The target is a core-binding (CB) domain-containing protein from Acinetobacter.

Target sequence: MKLPKAIKRGDSWRICVNFNNKRHTSTHDTEKQATEWAARKLIELKDADKNKDNNQLPQHTYKEAIEYYMAHVTPKKKGARWETLRYKKLLRENVDLVNTYLEDLKPIQFSQFRDKRLKEVTSTSVNREMELLSAVLHHAIRELGWLRAPYDYC
Starting binder: SFELARILLMFGEDMVRNSPDPNPDDFRDLARMIRALRAGDRRALKRAYGRLYDRYREAMERREERRRRQ

The structures and the effects described here were computed from models of the interface; none was measured by experiment.

### Round 1: I34E

Owing to I34E, the complex is predicted to stay about as intact as before. The starting design, which serves as the first reference, therefore keeps its place. I34 lies on the binder's second helix and has no steady contact with the target, and neither does E34. The exchange of a greasy side chain for an acidic one probably matters little because it happens away from the interface. The binder's F11 loses its contact with target L137 in this model, without a visible cost.

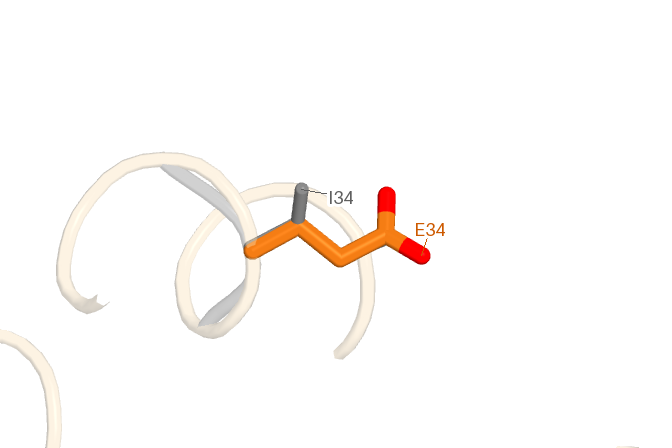
I34E, with the old side chain in gray and the new one in orange; target residues would be blue, but none is close enough to be drawn. In every panel, a dashed line is a polar contact in that particular model; the text counts only contacts that most of the models share.

### Round 2: L4V, L45I and Y53H

The combination of L4V, L45I and Y53H is likely a severe setback, by prediction, and the reference stays as it was. In the reference, L4 on the binder's first helix packs against target I141, L147, A149 and P150. On the third helix, L45 rests on P150, and Y53 lies against A135 and H138. The model of the variant is too uncertain to show what replaces these contacts. A plausible reason is lost nonpolar and aromatic surface, since valine is smaller than leucine and histidine is more polar than tyrosine. The three substitutions cannot be judged separately.

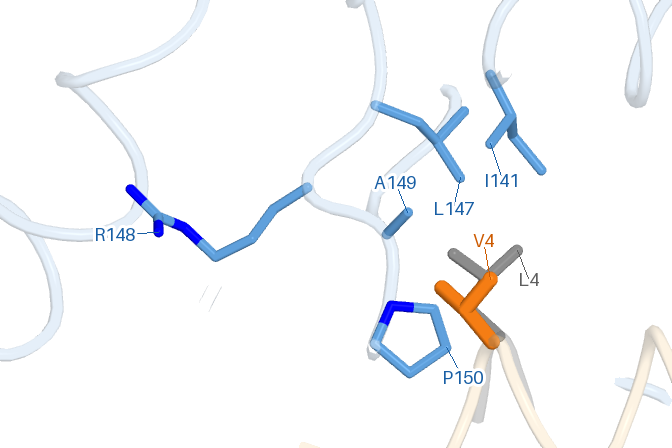
L4V, with target residues I141, L147, R148, A149 and P150.

### Round 3: R42N and Y53N

Assuming the binder acquires R42N and Y53N, the complex with the target is predicted to be far less stable. The reference is retained. R42, on the third helix, packs on target P150 and Y151, and its side chain hydrogen-bonds to the backbone of P150. Y53 again supplies the contact with A135 and H138. No trustworthy pose emerges for the pair of asparagines. Both are shorter than the residues they replace, and N53 also lacks an aromatic ring, so lost reach and packing may be to blame. How the loss divides between the two positions is unknown.

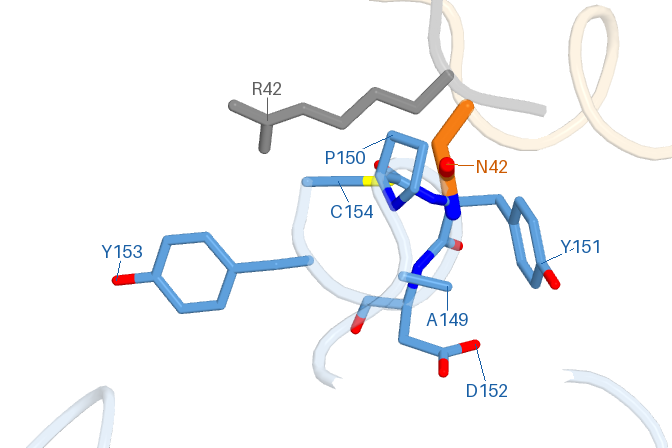
R42N, with target residues A149, P150, Y151, D152, Y153 and C154.

### Round 4: E3S

Predicted binding by the E3S variant trails that of the reference by a wide margin, so the substitution is dropped. E3 sits near the start of the binder's first helix, where it makes only light contact with target L105, K106 and P107. Serine is smaller and uncharged, and may give up both reach and a favourable charge near K106. Even so, the slight contacts of E3 do not account for so large a drop, and the variant's own pose is too unsure to help.

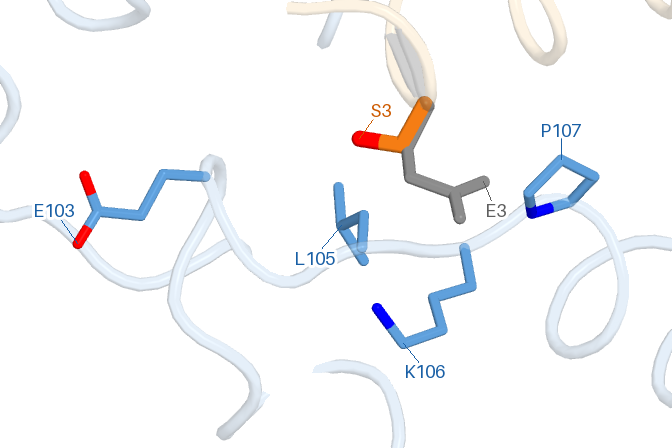
E3S, with target residues E103, L105, K106 and P107.

### Round 5: L4V, R42E and Y49F

The sequence containing L4V, R42E and Y49F is predicted to bind the target more loosely, and the reference stands. L4 and R42 have the contacts already described, around target I141 and the loop from L147 to Y151. Y49, on the third helix, packs on H138. The new contacts cannot be read with confidence. One possible reason is the shorter side chain at position 4, but the other two changes were made at the same time, and none can be singled out.

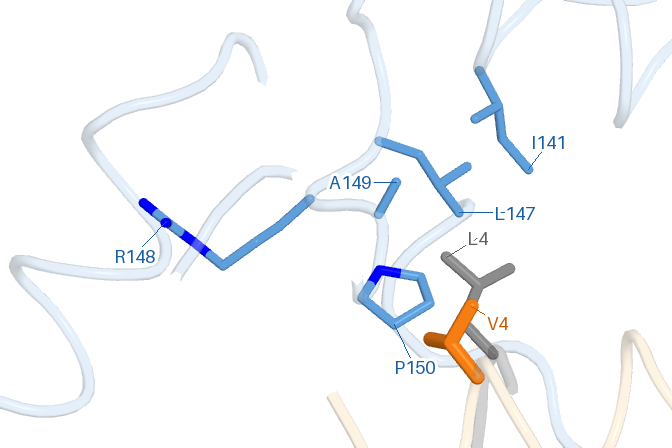
L4V, with target residues I141, L147, R148, A149 and P150.

### Round 6: M60K

Under the M60K variant, interaction with the target is predicted to be favoured, and K60 enters the reference. M60 lies toward the end of the binder's third helix and packs on target E131. K60 forms a salt bridge with that same residue. Opposite charges suit each other here, which is the likely reason for the gain, as this is the only substitution made. It comes despite the loss of contact between the binder's F11 and target L137.

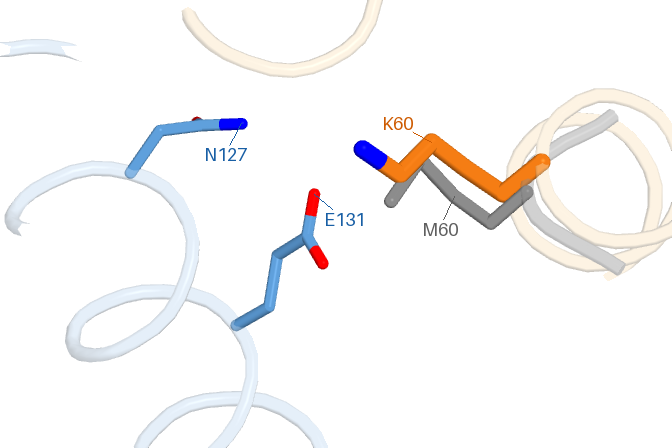
M60K, with target residues N127 and E131.

### Round 7: E3N

Owing to E3N, the complex is predicted to strengthen, and N3 is carried forward. In the current reference E3 packs on target P107; N3 packs on both K106 and P107. Asparagine is uncharged, like the serine of round 4, but larger, so its extra reach may be what helps. The binder's R17 also comes close to target R114, a pairing of like charges that does not cancel the predicted benefit.

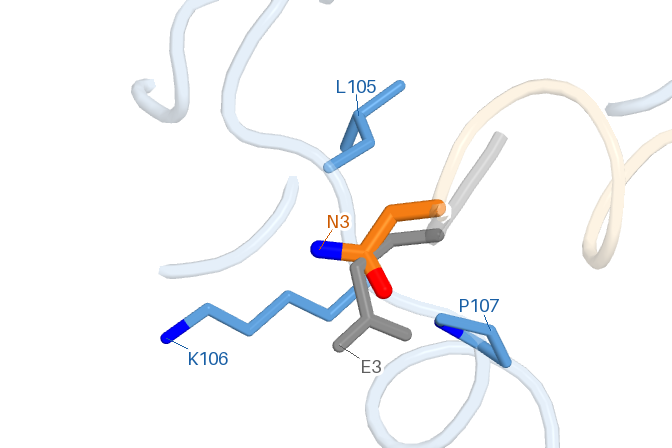
E3N, with target residues L105, K106 and P107.

### Round 8: Y49W

Y49W is likely an improvement, according to the prediction, and W49 joins the reference. Y49 packs on target H138 from the binder's third helix. W49 keeps that contact and adds a hydrogen bond to the same histidine. The larger aromatic side chain, still able to hydrogen-bond, probably makes fuller use of H138. The close approach of the binder's R17 to target R114 also disappears.

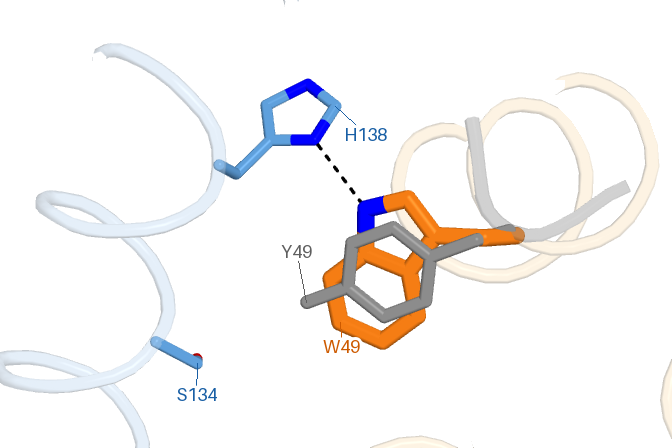
Y49W, with target residues S134 and H138.

### Round 9: K46I, G50I and Y53F

Assuming the binder acquires K46I, G50I and Y53F, the complex with the target is predicted to be more stable. All three substitutions, on the third helix, become part of the reference. Position 46 makes only light contact before and after, first with target I141 and then with I141 and A149. G50 scarcely meets R142, whereas I50 packs on it. F53 keeps Y53's contacts with A135 and H138 and adds S134. More nonpolar surface against the target is a reasonable explanation, but the three shares cannot be separated.

Elsewhere, F11 regains L137 and the binder's D54 gains a hydrogen bond to H138. In exchange, L4 loses I141 and W49 loses its hydrogen bond to H138, though not its packing.

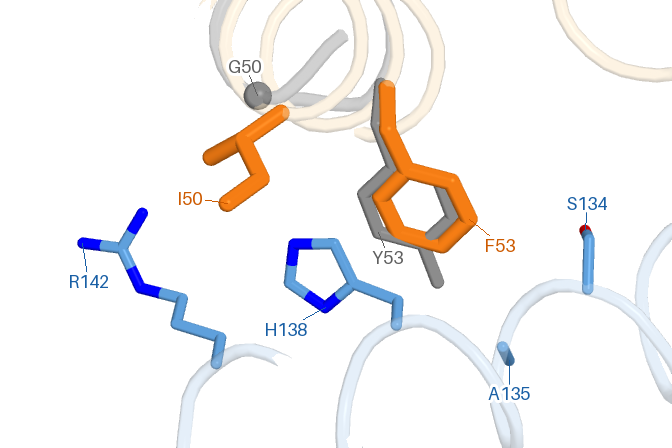
Y53F and G50I, with target residues S134, A135, H138 and R142.

### Round 10: I7R and K60M

Predicted binding by the variant with I7R and K60M falls far behind that of the reference, which remains unchanged. I7, on the first helix, packs among target L105, K106, P107 and F110. K60 holds the salt bridge to E131 that methionine cannot make. The variant has no dependable pose. Arginine probably suits position 7 poorly, since it brings a positive charge to a largely nonpolar patch that also contains K106. K60M reverses the change of round 6 and may add to the loss.

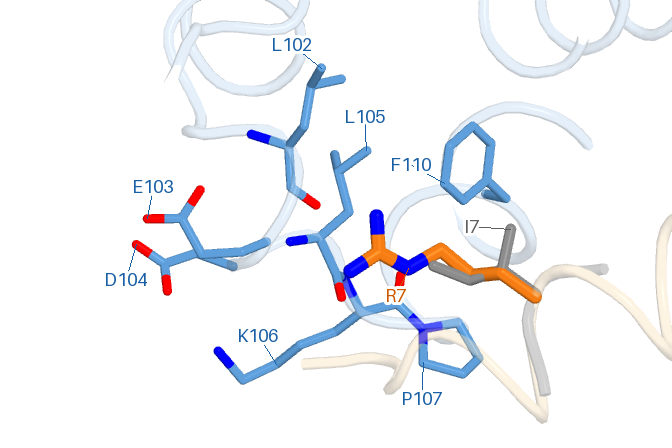
I7R, with target residues L102, E103, D104, L105, K106, P107 and F110.

### Round 11: F53Q

The sequence containing F53Q is predicted to bind the target far more loosely, and F53 stays. F53 packs on target S134, A135 and H138. Q53 still touches S134 and H138 and gains a hydrogen bond to S134, but loses A135. Here the pose can be read, and a single substitution is responsible. The new hydrogen bond apparently does not repay the loss of an aromatic, nonpolar side chain. A new contact between the binder's W49 and target L137 does not rescue the variant either.

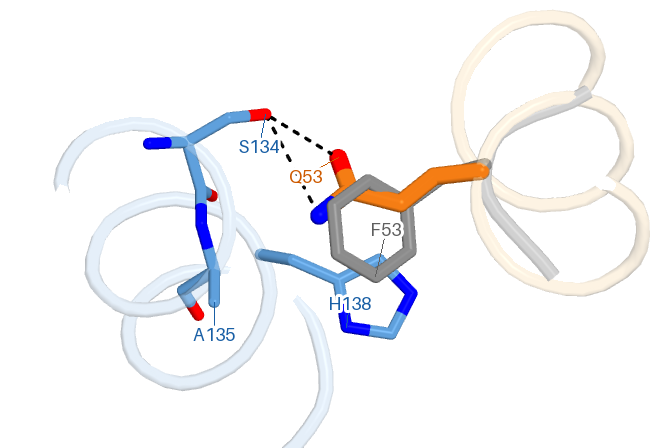
F53Q, with target residues S134, A135 and H138.

### Round 12: R6E and R42E

Under the R6E and R42E variant, interaction with the target is predicted to be favoured, and both substitutions enter the reference. R6, on the first helix, packs on target P107, and so does E6. R42 packs on P150 while its side chain hydrogen-bonds to the backbone of R148; E42 makes only slight contact with R148. Contacts are therefore lost, not gained. Replacing positive charges with negative ones near a target surface that includes K106 and R148 may explain the benefit, though its division between the two positions is unknown.

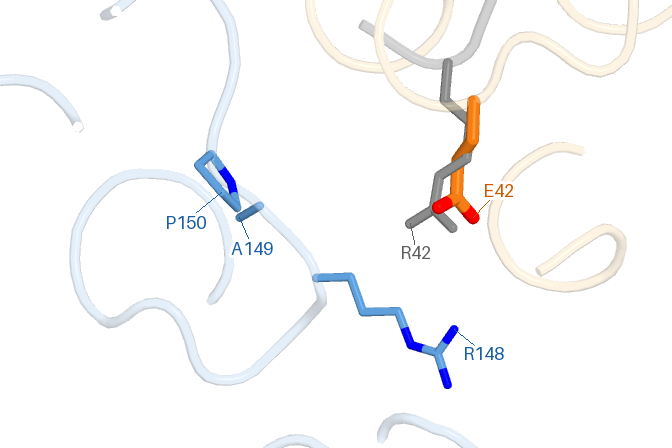
R42E, with target residues R148, A149 and P150.

### Round 13: W49L and Y56K

Owing to W49L and Y56K, the complex is predicted to weaken greatly, and the reference is kept. W49 packs on target H138, while Y56, further along the third helix, packs on E131 and hydrogen-bonds to it. The model gives no reliable view of L49 or K56. Both substitutions remove an aromatic ring from the interface, a likely source of the loss, but their effects are not separated.

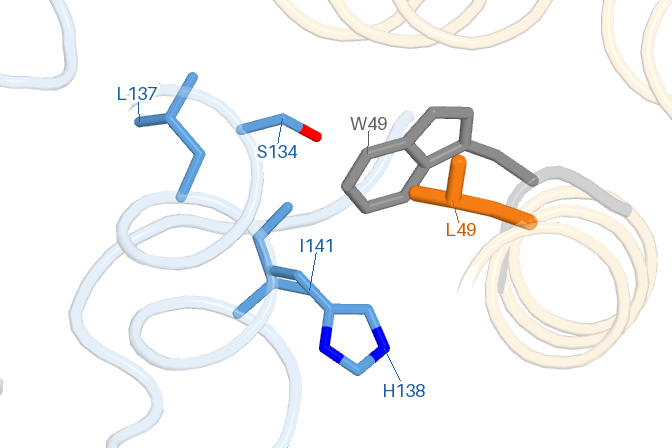
W49L, with target residues S134, L137, H138 and I141.

### Round 14: R43Q

R43Q is likely a wash by prediction, and R43 remains in the reference. This third-helix arginine only grazes target Y151. Q43 packs on P150, and its side chain hydrogen-bonds to the backbone of Y151. On contacts alone one might expect a gain; they do not explain why the two versions come out about even.

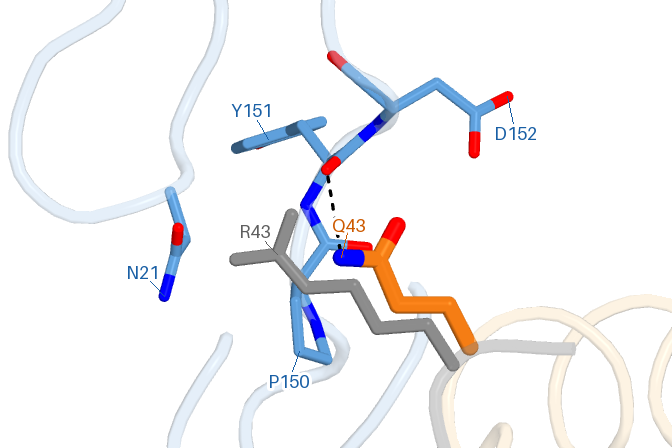
R43Q, with target residues N21, P150, Y151 and D152.

### Round 15: I50W

Assuming the binder acquires I50W, the complex with the target is predicted to be far less stable, so I50 is retained. I50 packs on target H138 and R142. No firm pose is available for W50. Tryptophan is much bulkier than isoleucine, and the space beside these two residues may not admit it.

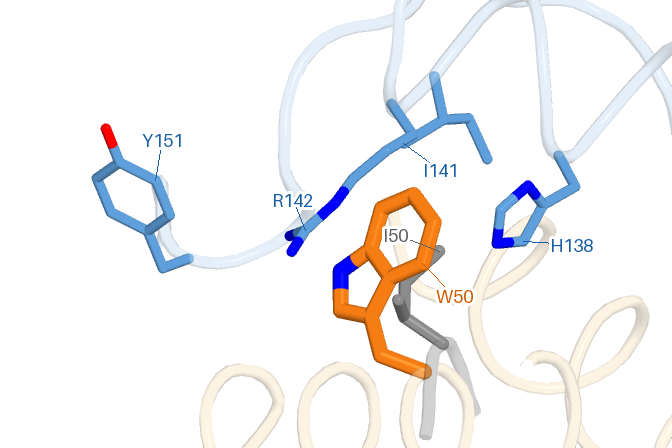
I50W, with target residues H138, I141, R142 and Y151.

### Round 16: D21E

Predicted binding by the D21E variant resembles that of the reference, which does not change. Position 21 is in a loop of the binder and has no steady target contact with either residue. The charge is also the same, so a near-neutral result is unsurprising. F11 loses its contact with target L133, with no clear effect.

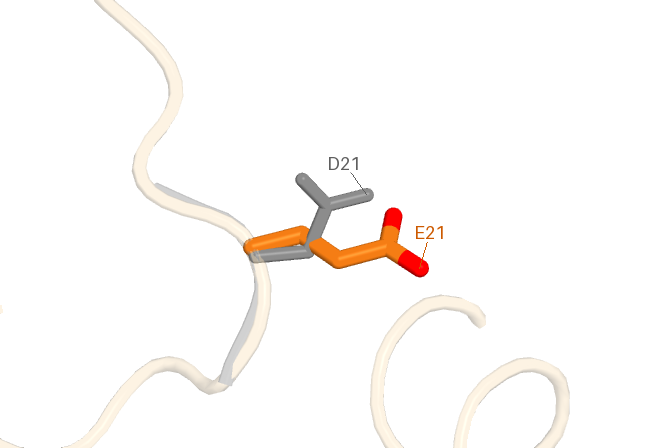
D21E, with the earlier binder laid onto the new pose and no target residue close enough to be drawn.

### Round 17: W49Y and F53Y

The sequence containing W49Y and F53Y is predicted to bind the target more loosely, and the reference keeps W49 and F53. W49 packs on target H138, while Y49 makes only faint contact with S134 and H138. Y53 retains A135 and H138 but loses S134. The smaller ring at 49 and the added polarity at 53 may both count, though the pair was not split. A new salt bridge between the binder's R57 and target E131 does not make up the difference, and F11 again loses L133.

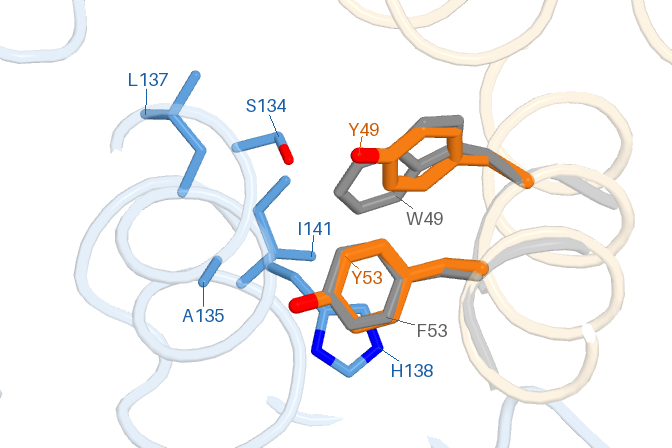
F53Y and W49Y, with target residues S134, A135, L137, H138 and I141.

### The final design

The best design by prediction is the reference set in round 12. It carries E3N, R6E, R42E, K46I, Y49W, G50I, Y53F and M60K, and is predicted to be far better than the starting design.

Final binder: SFNLAEILLMFGEDMVRNSPDPNPDDFRDLARMIRALRAGDERALIRAWIRLFDRYREAKERREERRRRQ

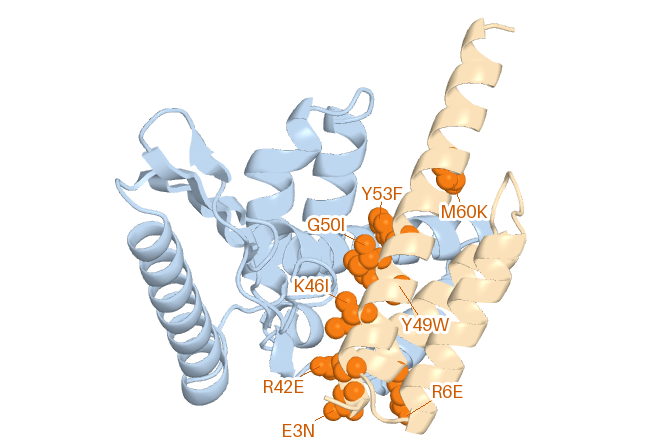
The whole final complex, with the target in pale blue, the binder in pale orange, and the side chains that differ from the start as orange spheres.

### What this target wants from a binder

The predictions favor a nonpolar, aromatic centre. F53 lies against target S134, A135 and H138, where glutamine alone is costly. W49 covers H138 better than tyrosine does. I50 fits beside H138 and R142, where tryptophan appears too large. F11 reaches F110, M130, L133, S134 and L137, but was never varied.

On the first helix, I7 suits the patch of L105, K106, P107 and F110; arginine there failed only in company with K60M. Leucine at position 4 looks preferable to valine, which appeared only in losing combinations. At position 3, asparagine is favored over glutamate, while serine did far worse than glutamate in an earlier reference.

Around this centre, charge should complement the target. K60 pairs with E131 and is favored over methionine. D14 and D54 form salt bridges with R114 and R142, though neither was tested by substitution. Glutamates at 6 and 42 helped together, but R42E also appeared in a losing combination, so its own value is uncertain. Y56 contacts E131 and is best kept until tested alone.

Positions 21 and 34, away from the target, tolerate the changes tried, as does 43 at the edge. What the predictions advise against is polar replacement at 53, excess bulk at 50, and the loss of a large aromatic side chain at 49.